The binder covered a patch of a cyclic nucleotide-binding domain-containing protein from Legionellales, where a group of strands and nearby loops lay beside a helix near the end of the chain. The surface mixed aliphatic side chains with tyrosines and charged residues.

Target sequence: MIINHLNPIEIMPIIDSIMLFTSLDEHEKDLIASRCHFLDLPADTKVIEQGEIADTFHAIVYGRVIISIKSQSQGWVRAGMMSAGNVFGEIAIIKNIPRIARVTTYTSCRFLTINSHDFLEIYHYFSAKARDNIQLIIAKRLEQSKYYTNL

Starting sequence of the 91-residue minibinder: KSFFSYYSPEELRALARFLRENFGDEADVSEDSSPEELARAVRELVRSGHADELAEFFDKSAVFGNYFFPFGALDDEEEEEAVFDYFRRNQ

Structure prediction before any mutation:
Amino acid sequence: MIINHLNPIEIMPIIDSIMLFTSLDEHEKDLIASRCHFLDLPADTKVIEQGEIADTFHAIVYGRVIISIKSQSQGWVRAGMMSAGNVFGEIAIIKNIPRIARVTTYTSCRFLTINSHDFLEIYHYFSAKARDNIQLIIAKRLEQSKYYTNL
Amino acid sequence: KSFFSYYSPEELRALARFLRENFGDEADVSEDSSPEELARAVRELVRSGHADELAEFFDKSAVFGNYFFPFGALDDEEEEEAVFDYFRRNQ
Repeated sequence: MIINHLNPIEIMPIIDSIMLFTSLDEHEKDLIASRCHFLDLPADTKVIEQGEIADTFHAIVYGRVIISIKSQSQGWVRAGMMSAGNVFGEIAIIKNIPRIARVTTYTSCRFLTINSHDFLEIYHYFSAKARDNIQLIIAKRLEQSKYYTNL
Repeated sequence: KSFFSYYSPEELRALARFLRENFGDEADVSEDSSPEELARAVRELVRSGHADELAEFFDKSAVFGNYFFPFGALDDEEEEEAVFDYFRRNQ
């Protein structure tokens, strides 16, 4: 596990590639850049376990992850796969609930990470438009997770 | 509820359009197709050997990139594995 620190000039293109952040202005992106860290993980590594307390937000810089959910009748089911530009871990932090899914790396990955405290502070600093967009994504992901939970 | 029932009408129309444009009559869908009809079409296309094209569409689509990939539309491990084979080859 390698954690790298980058200067703001190197970080901003990465932030610009993250789809959740496209509605943010430059000041909001600077807040992300000032609080983020980078994490490299090899393939087949558990990043988040379902049911745990949220401590970190993740955005995928490169690589692929698998989203798995424990169903009522079928055990663990693969709910999806995410790749570069996508994010996870935001639901548990913003909604103050346990992790709703397990996330594992499918390939080697690099993540942009923000601890939950910093992410929540930054989130509340965002414009109403940015928060509304994030809440819409969360609502859709929560409804999708119910499908898999009920299998 | 069908898996695709959590998608907006615009997203469902985008999926239907992609399926018709790339698979024609084999997809057997229209822009008015229900979420269940679209899920069935996706399953049938995977079973008929189109897993790579479907996986690529969902992987690279800006419309669907904020959601979990739609494995919920697939019925069994063989269908899922066909999609995972694409991702394995296209790391």

Every structure and binding outcome described here was computed, not measured. Each step made substitutions in the template, meaning the best binder design up to that point.

## Step 1: Y67F

Binder Y67, in a loop, hydrogen-bonded to target K140 and lay against K140 and Q144. Following Y67F, the binder was predicted to bind as strongly as before, and the template stayed. The phenylalanine met target M82 and R141 instead, which may have offset the lost hydrogen bond.

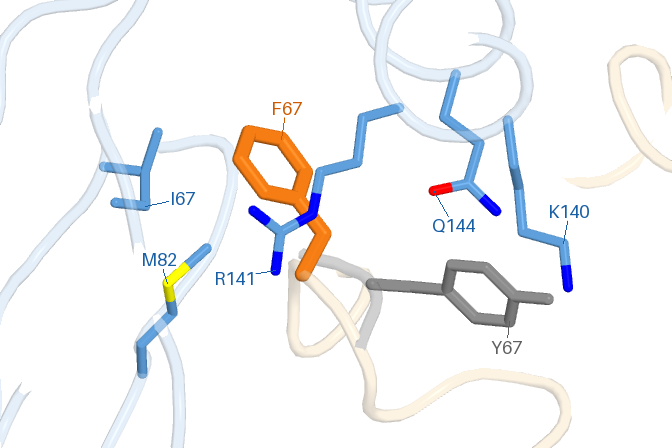
Y67F near target M82, K140, R141 and Q144, with the old side chain gray, the new one orange and target residues blue. Dashes in these pictures mark polar contacts in a single prediction; the text goes by what most predictions agree on, which may be fewer bonds.

## Step 2: F69Y+R88M

Binder F69, in helix 5, rested on target G80 and M81, while R88, in helix 6, packed against and hydrogen-bonded to target Y106. By the model's reckoning, F69Y+R88M was a weaker binder than the template, and it was dropped. No reliable pose emerged to show which substitution was responsible.

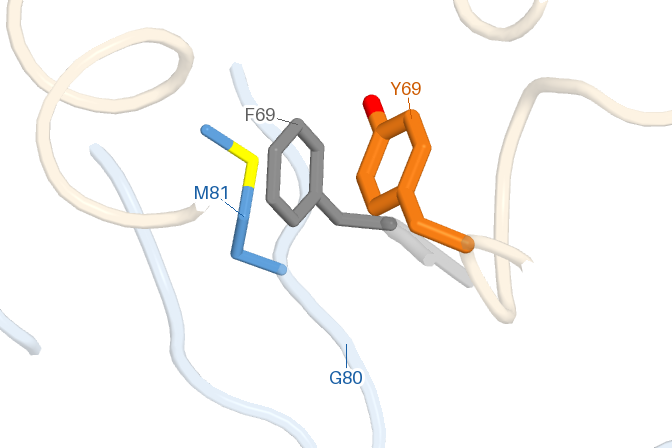
F69Y with target G80 and M81.

## Step 3: K1E

The binder's first residue only grazed target Y147. In terms of predicted binding, K1E was neither a gain nor a loss, and it was not kept. Glutamate grazed the same ring, suggesting that charge mattered little at this free end.

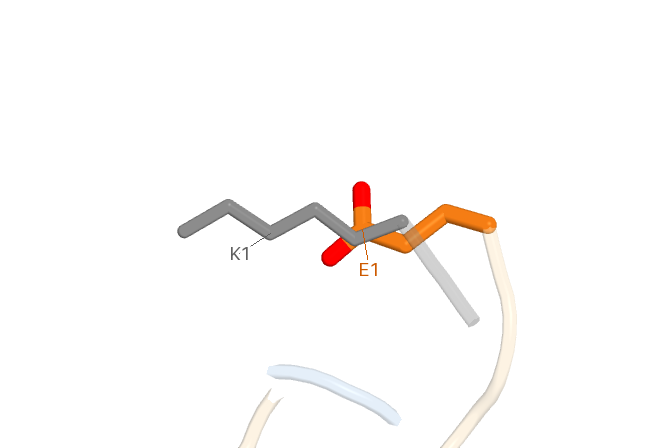
K1E, with the old binder laid onto the new pose and no target residue close enough to draw.

## Step 4: F3Y+F71H

Binder F3, in the opening loop, lay against target Y147 and Y148, and F71, in helix 5, covered target G80. The F3Y+F71H variant was predicted to associate less readily than the template and was discarded. Its placement was too uncertain to assign contacts or a cause.

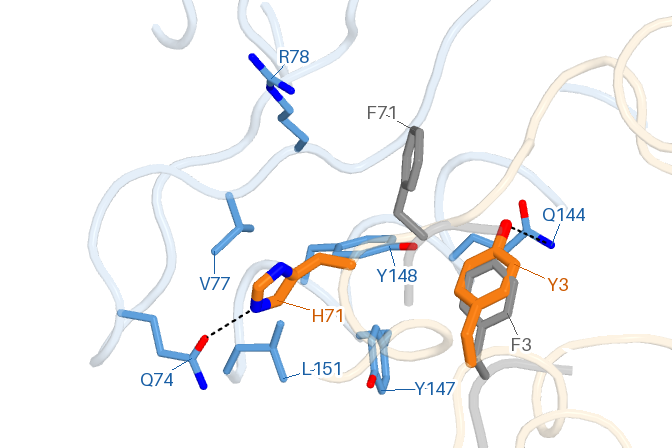
F3Y+F71H with target V77, R78, Q144, Y147 and Y148.

## Step 5: Y6H+G65Q

Binder Y6, in the opening loop, touched target E143 and Q144, while G65, in helix 4, made a backbone hydrogen bond to target N86. Y6H+G65Q probably made no difference to predicted binding, so the template stood. Histidine retained only E143, whereas glutamine kept the backbone bond and reached target M19. Position 65 apparently had room for a side chain.

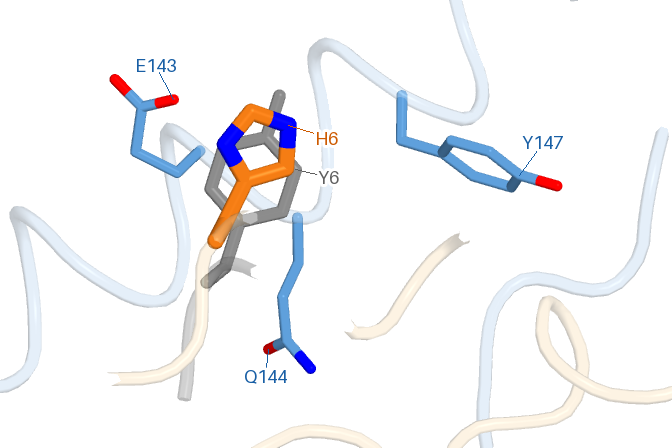
Y6H with target E143, Q144 and Y147.

## Step 6: R88H

Binder R88 packed on target Y106 and hydrogen-bonded to it. Following R88H, modelled binding was about as strong as before, and arginine was retained. The shorter histidine scarcely reached Y106, so that contact seemed dispensable, although a new backbone hydrogen bond between binder F71 and target A79 may have compensated.

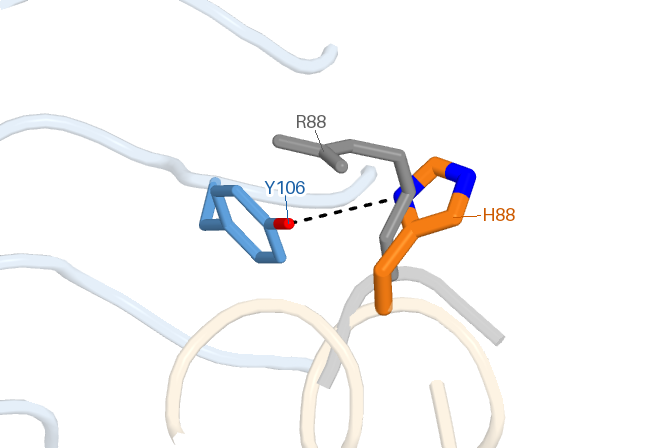
R88H with target Y106.

## Step 7: F3Y

This step changed only binder F3, the neighbor of target Y147 and Y148. By the model's reckoning, F3Y was as good a binder as the template, which remained in place. Tyrosine kept both aromatic partners and added a hydrogen bond to target Q144, to no evident benefit. The loss in step 4 therefore probably came from F71H, alone or in combination.

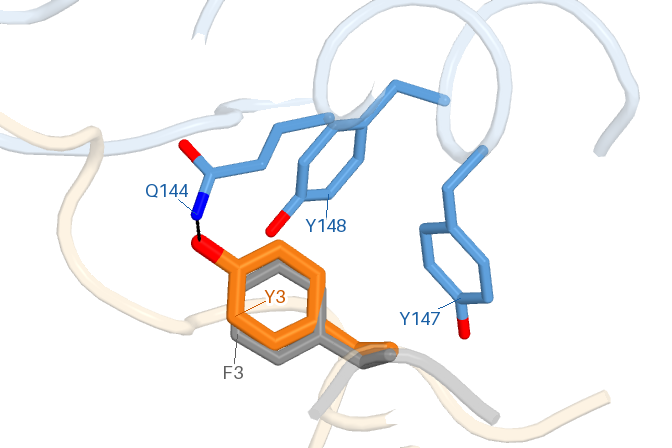
F3Y with target Q144, Y147 and Y148.

## Step 8: F69Y

Binder F69, resting on target G80 and M81, was now changed alone. For predicted binding, F69Y was neither an advance nor a setback, and it was not adopted. Tyrosine held on to M81 but left G80. Its tolerance suggested that step 2 had suffered from R88M or from the pairing.

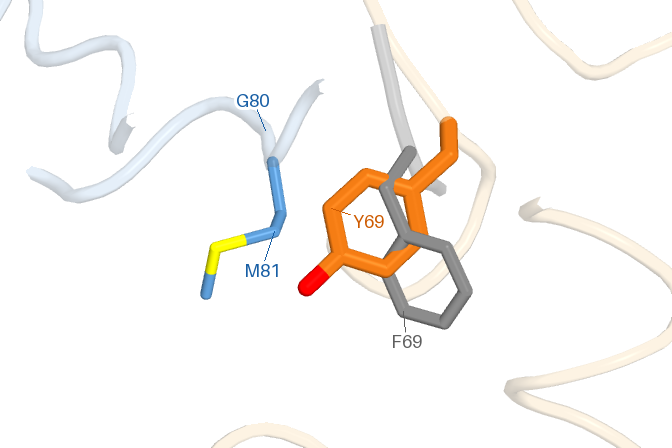
F69Y with target G80 and M81.

## Step 9: G65D+E80Q

Binder G65 bonded through its backbone to target N86, and E80, in helix 6, brushed target R78. The G65D+E80Q variant was predicted to associate more readily and became the template. Aspartate formed a salt bridge with target R141, while glutamine found no lasting partner. Binder Y67 also gained packing on target M82 and R141, though N66 lost its hold on target I137 and R141. Charge pairing was a plausible cause, but neither substitution was tested alone.

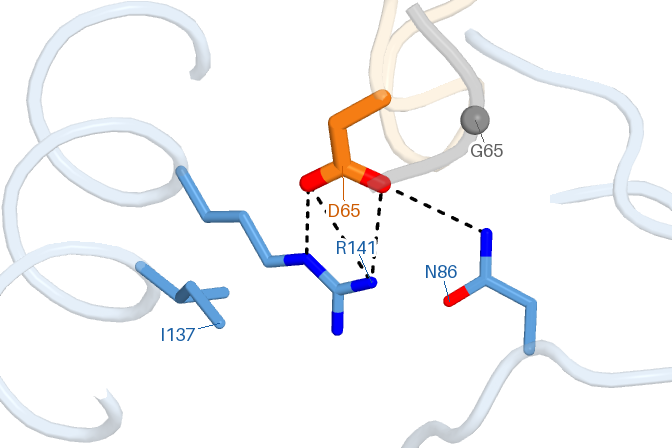
G65D with target N86, I137 and R141.

## Step 10: F87Q

Binder F87, in helix 6, lay across target R64 and M81. F87Q probably left predicted binding unchanged and was not carried forward. Glutamine touched both residues and hydrogen-bonded to R64, so a polar side chain of similar reach could apparently stand in for the ring.

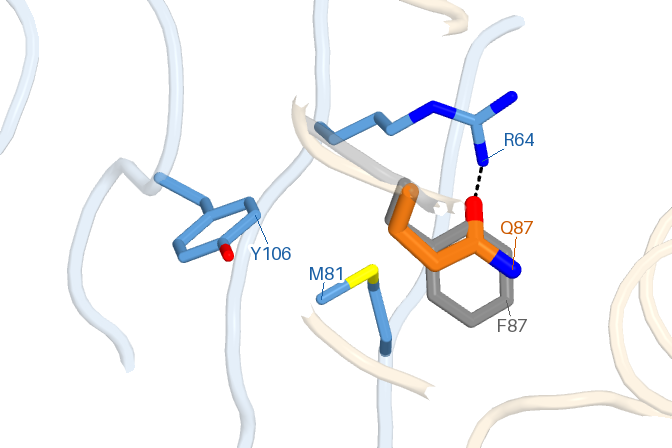
F87Q with target R64, M81 and Y106.

## Step 11: F69L

In this template, binder F69 packed on target G80 and made backbone hydrogen bonds to target A79 and Y148. Following F69L, the binder was expected to hold as strongly as before, and phenylalanine stayed. Leucine lost the Y148 bond but kept the other contacts and added target M81, suggesting that aliphatic bulk sufficed in this arrangement.

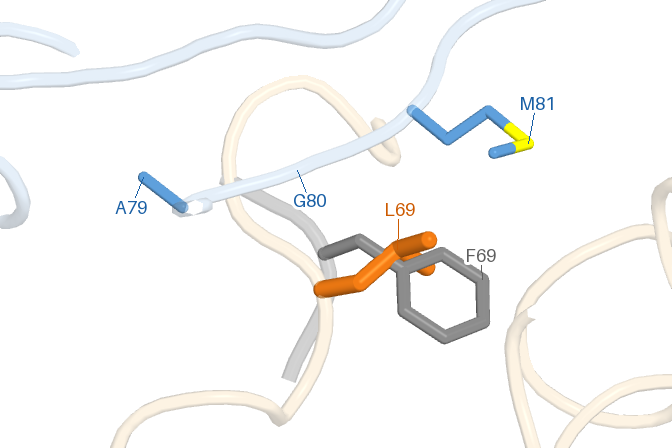
F69L with target A79, G80 and M81.

## Step 12: K1Y+F3W

Binder K1 skimmed target Y147, and F3 packed against Y147 and Y148. The model rated K1Y+F3W as good a binder as the template, and neither substitution was kept. The new residues had the same partners as the old, so the extra aromatic area seemed to go unused.

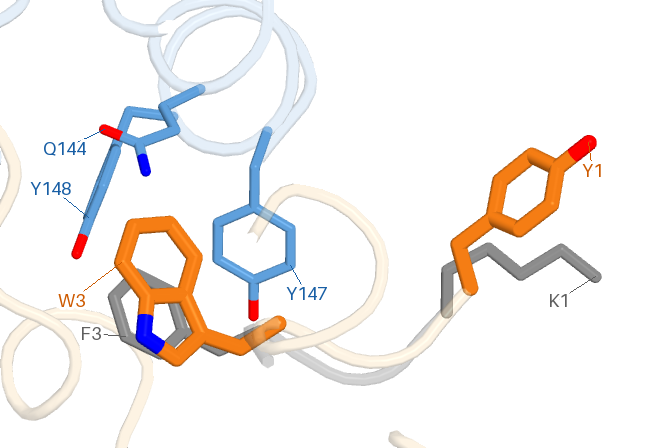
K1Y+F3W with target Q144, Y147 and Y148.

## Step 13: E11R+D85Y

Binder E11, in helix 1, formed a salt bridge with target K140, while D85, in helix 6, lay at the fringe of target Y106. In terms of predicted binding, E11R+D85Y was a large setback and was rejected. No dependable pose was found. Arginine facing lysine would replace attraction with repulsion, a likely cause, although D85Y could also have contributed.

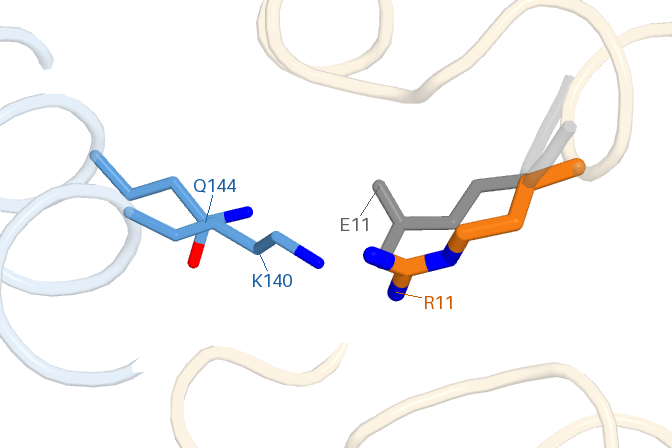
E11R with target K140 and Q144.

## Step 14: F84L

Binder F84, in helix 6, sat among target I66, R78, M81 and Y106, with a backbone hydrogen bond to Y106. The F84L variant was predicted to associate more readily and became the template. Leucine retained only the packing on R78, M81 and Y106, but distant contacts appeared, including a hydrogen bond from binder E11 to target Q144. The smaller side chain may have let the whole binder settle better, since the local contacts did not explain the gain.

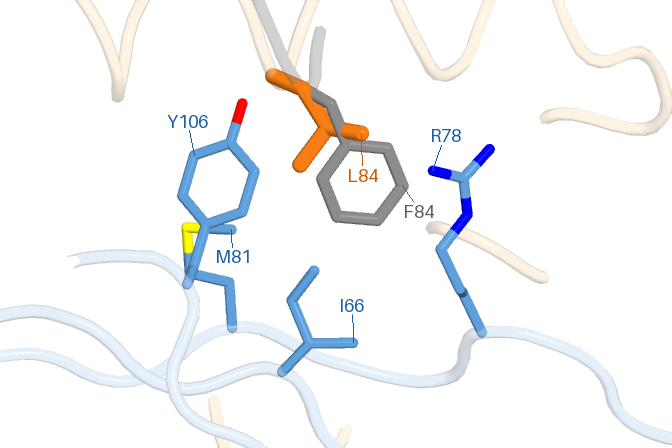
F84L with target I66, R78, M81 and Y106.

## Step 15: D65S+F68P

Binder D65 paired with target R141, and F68, in helix 5, nestled among target I69, A79, R141, Q144, S145 and Y148. D65S+F68P probably improved binding, as modelled, and was carried forward. Serine touched target M19 and made a backbone bond to N86, while proline lay on target I67, G80 and M82. Binder N66 regained its backbone bond to target R141. Proline restricts the backbone and often suits the start of a helix, so the segment may have reseated favorably, though the two effects were not separated.

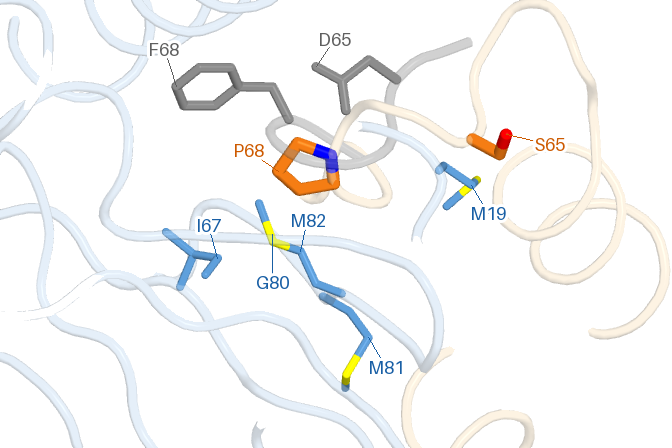
D65S+F68P with target M19, I67, G80, M81 and M82, the old binder laid onto the new pose.

## Step 16: F71E+G72I

In binder helix 5, F71 covered the target strand from R78 to M81 and bonded to the backbone of A79, while G72 made backbone bonds to target Y147 and Y148. Following F71E+G72I, predicted binding was far weaker, and the template stood. Glutamate touched only target G80, isoleucine pressed on target V77 and Y148, and those backbone bonds vanished. A charge on the strand's nonpolar face, or branched bulk in place of glycine, could each have spoiled the fit.

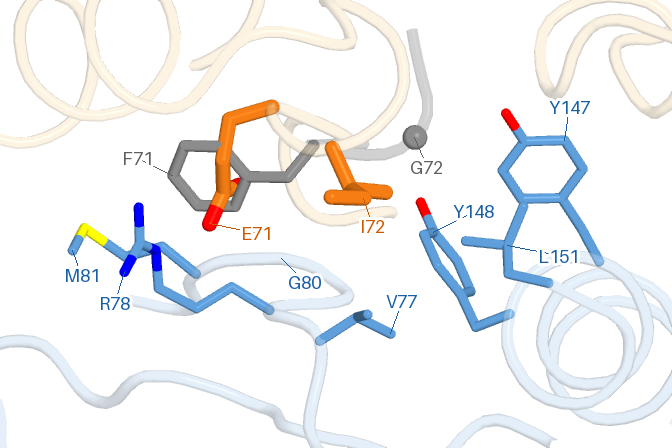
F71E+G72I with target V77, R78, G80, M81, Y147 and Y148.

## Step 17: F3L+F87Y

Binder F3 touched target Q144, Y147 and Y148, and F87 packed on target R64, M81 and Y106, with a backbone bond to R64. By the model's reckoning, F3L+F87Y was a weaker binder, and it was set aside. Leucine lost Q144, and tyrosine kept the packing but lost the bond. Position 3 may have preferred a ring, since tyrosine and tryptophan had been tolerated, but F87Y could equally have been responsible.

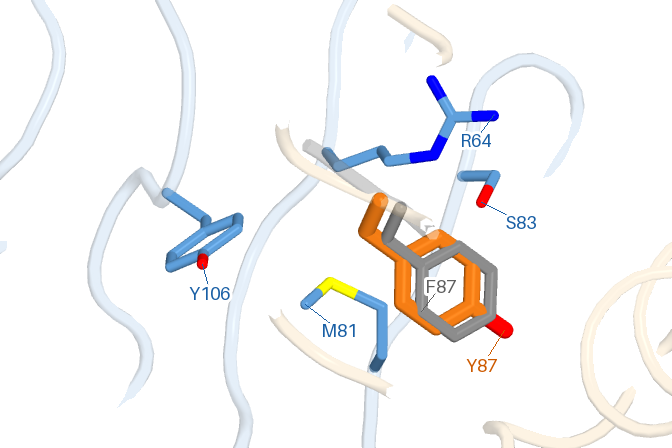
F87Y with target R64, M81, S83 and Y106.

## Step 18: P70W+F71L

Binder P70, in helix 5, made only glancing contact with target A79 and Y148, while F71 spanned target R78 to M81. In terms of predicted binding, P70W+F71L was an improvement, and it became the template. Tryptophan remained peripheral, and leucine kept target R78, G80 and the backbone bond to A79. Binder Y6 and Y7 gained contacts with target Q144, and F69 with target I67. A subtle repacking seemed likely, but neither substitution could be credited alone.

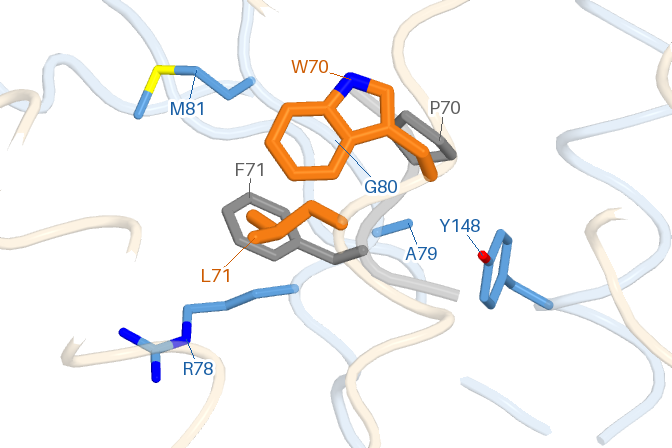
P70W+F71L with target R78, A79, G80, M81 and Y148.

## What the predictions favored

The best design carried G65S, F68P, P70W, F71L, E80Q and F84L. It was predicted to bind far better than the starting design, with a confidently modelled interface.

Final sequence: KSFFSYYSPEELRALARFLRENFGDEADVSEDSSPEELARAVRELVRSGHADELAEFFDKSAVFSNYPFWLGALDDEEEQEAVLDYFRRNQ

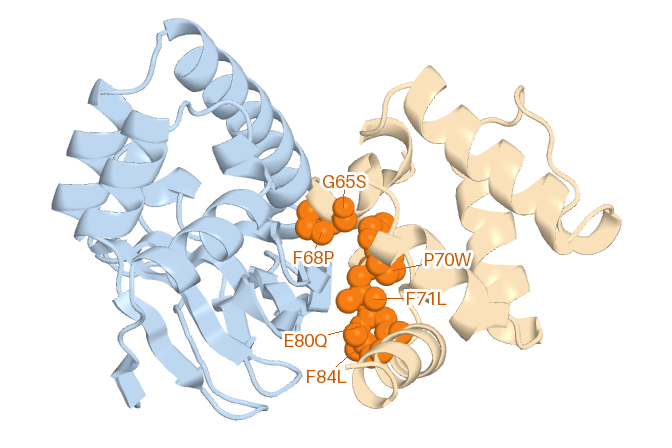
The final complex, with the target pale blue, the binder pale orange and side chains differing from the start as orange spheres.

At the center, the predictions favored a nonpolar binder segment lying close along the target strand around A79. Proline at binder position 68 met target M82, and F69 filled much of the site that F68 had once occupied, between target I67, A79, Q144 and Y148. Leucine at 71 and glycine at 72 accompanied backbone hydrogen bonds to A79. Serine at 65 served in the best design without a salt bridge.

On the target helix, the favored partners were aromatic rings at binder positions 3, 6 and 67, with an acid at 11 facing target K140. On the other flank, binder D59 paired with target R64, and F87 covered R64 and M81. Leucine at binder position 84, against target I66, R78 and Y106, was the only substitution shown to improve predicted binding by itself.

Extra aromatic bulk at the binder's amino terminus brought no predicted benefit. The changes to avoid, with the caution that each was disfavored only as part of a pair, were above all a positive charge at binder position 11, a polar or charged residue at 71, and bulk at 72.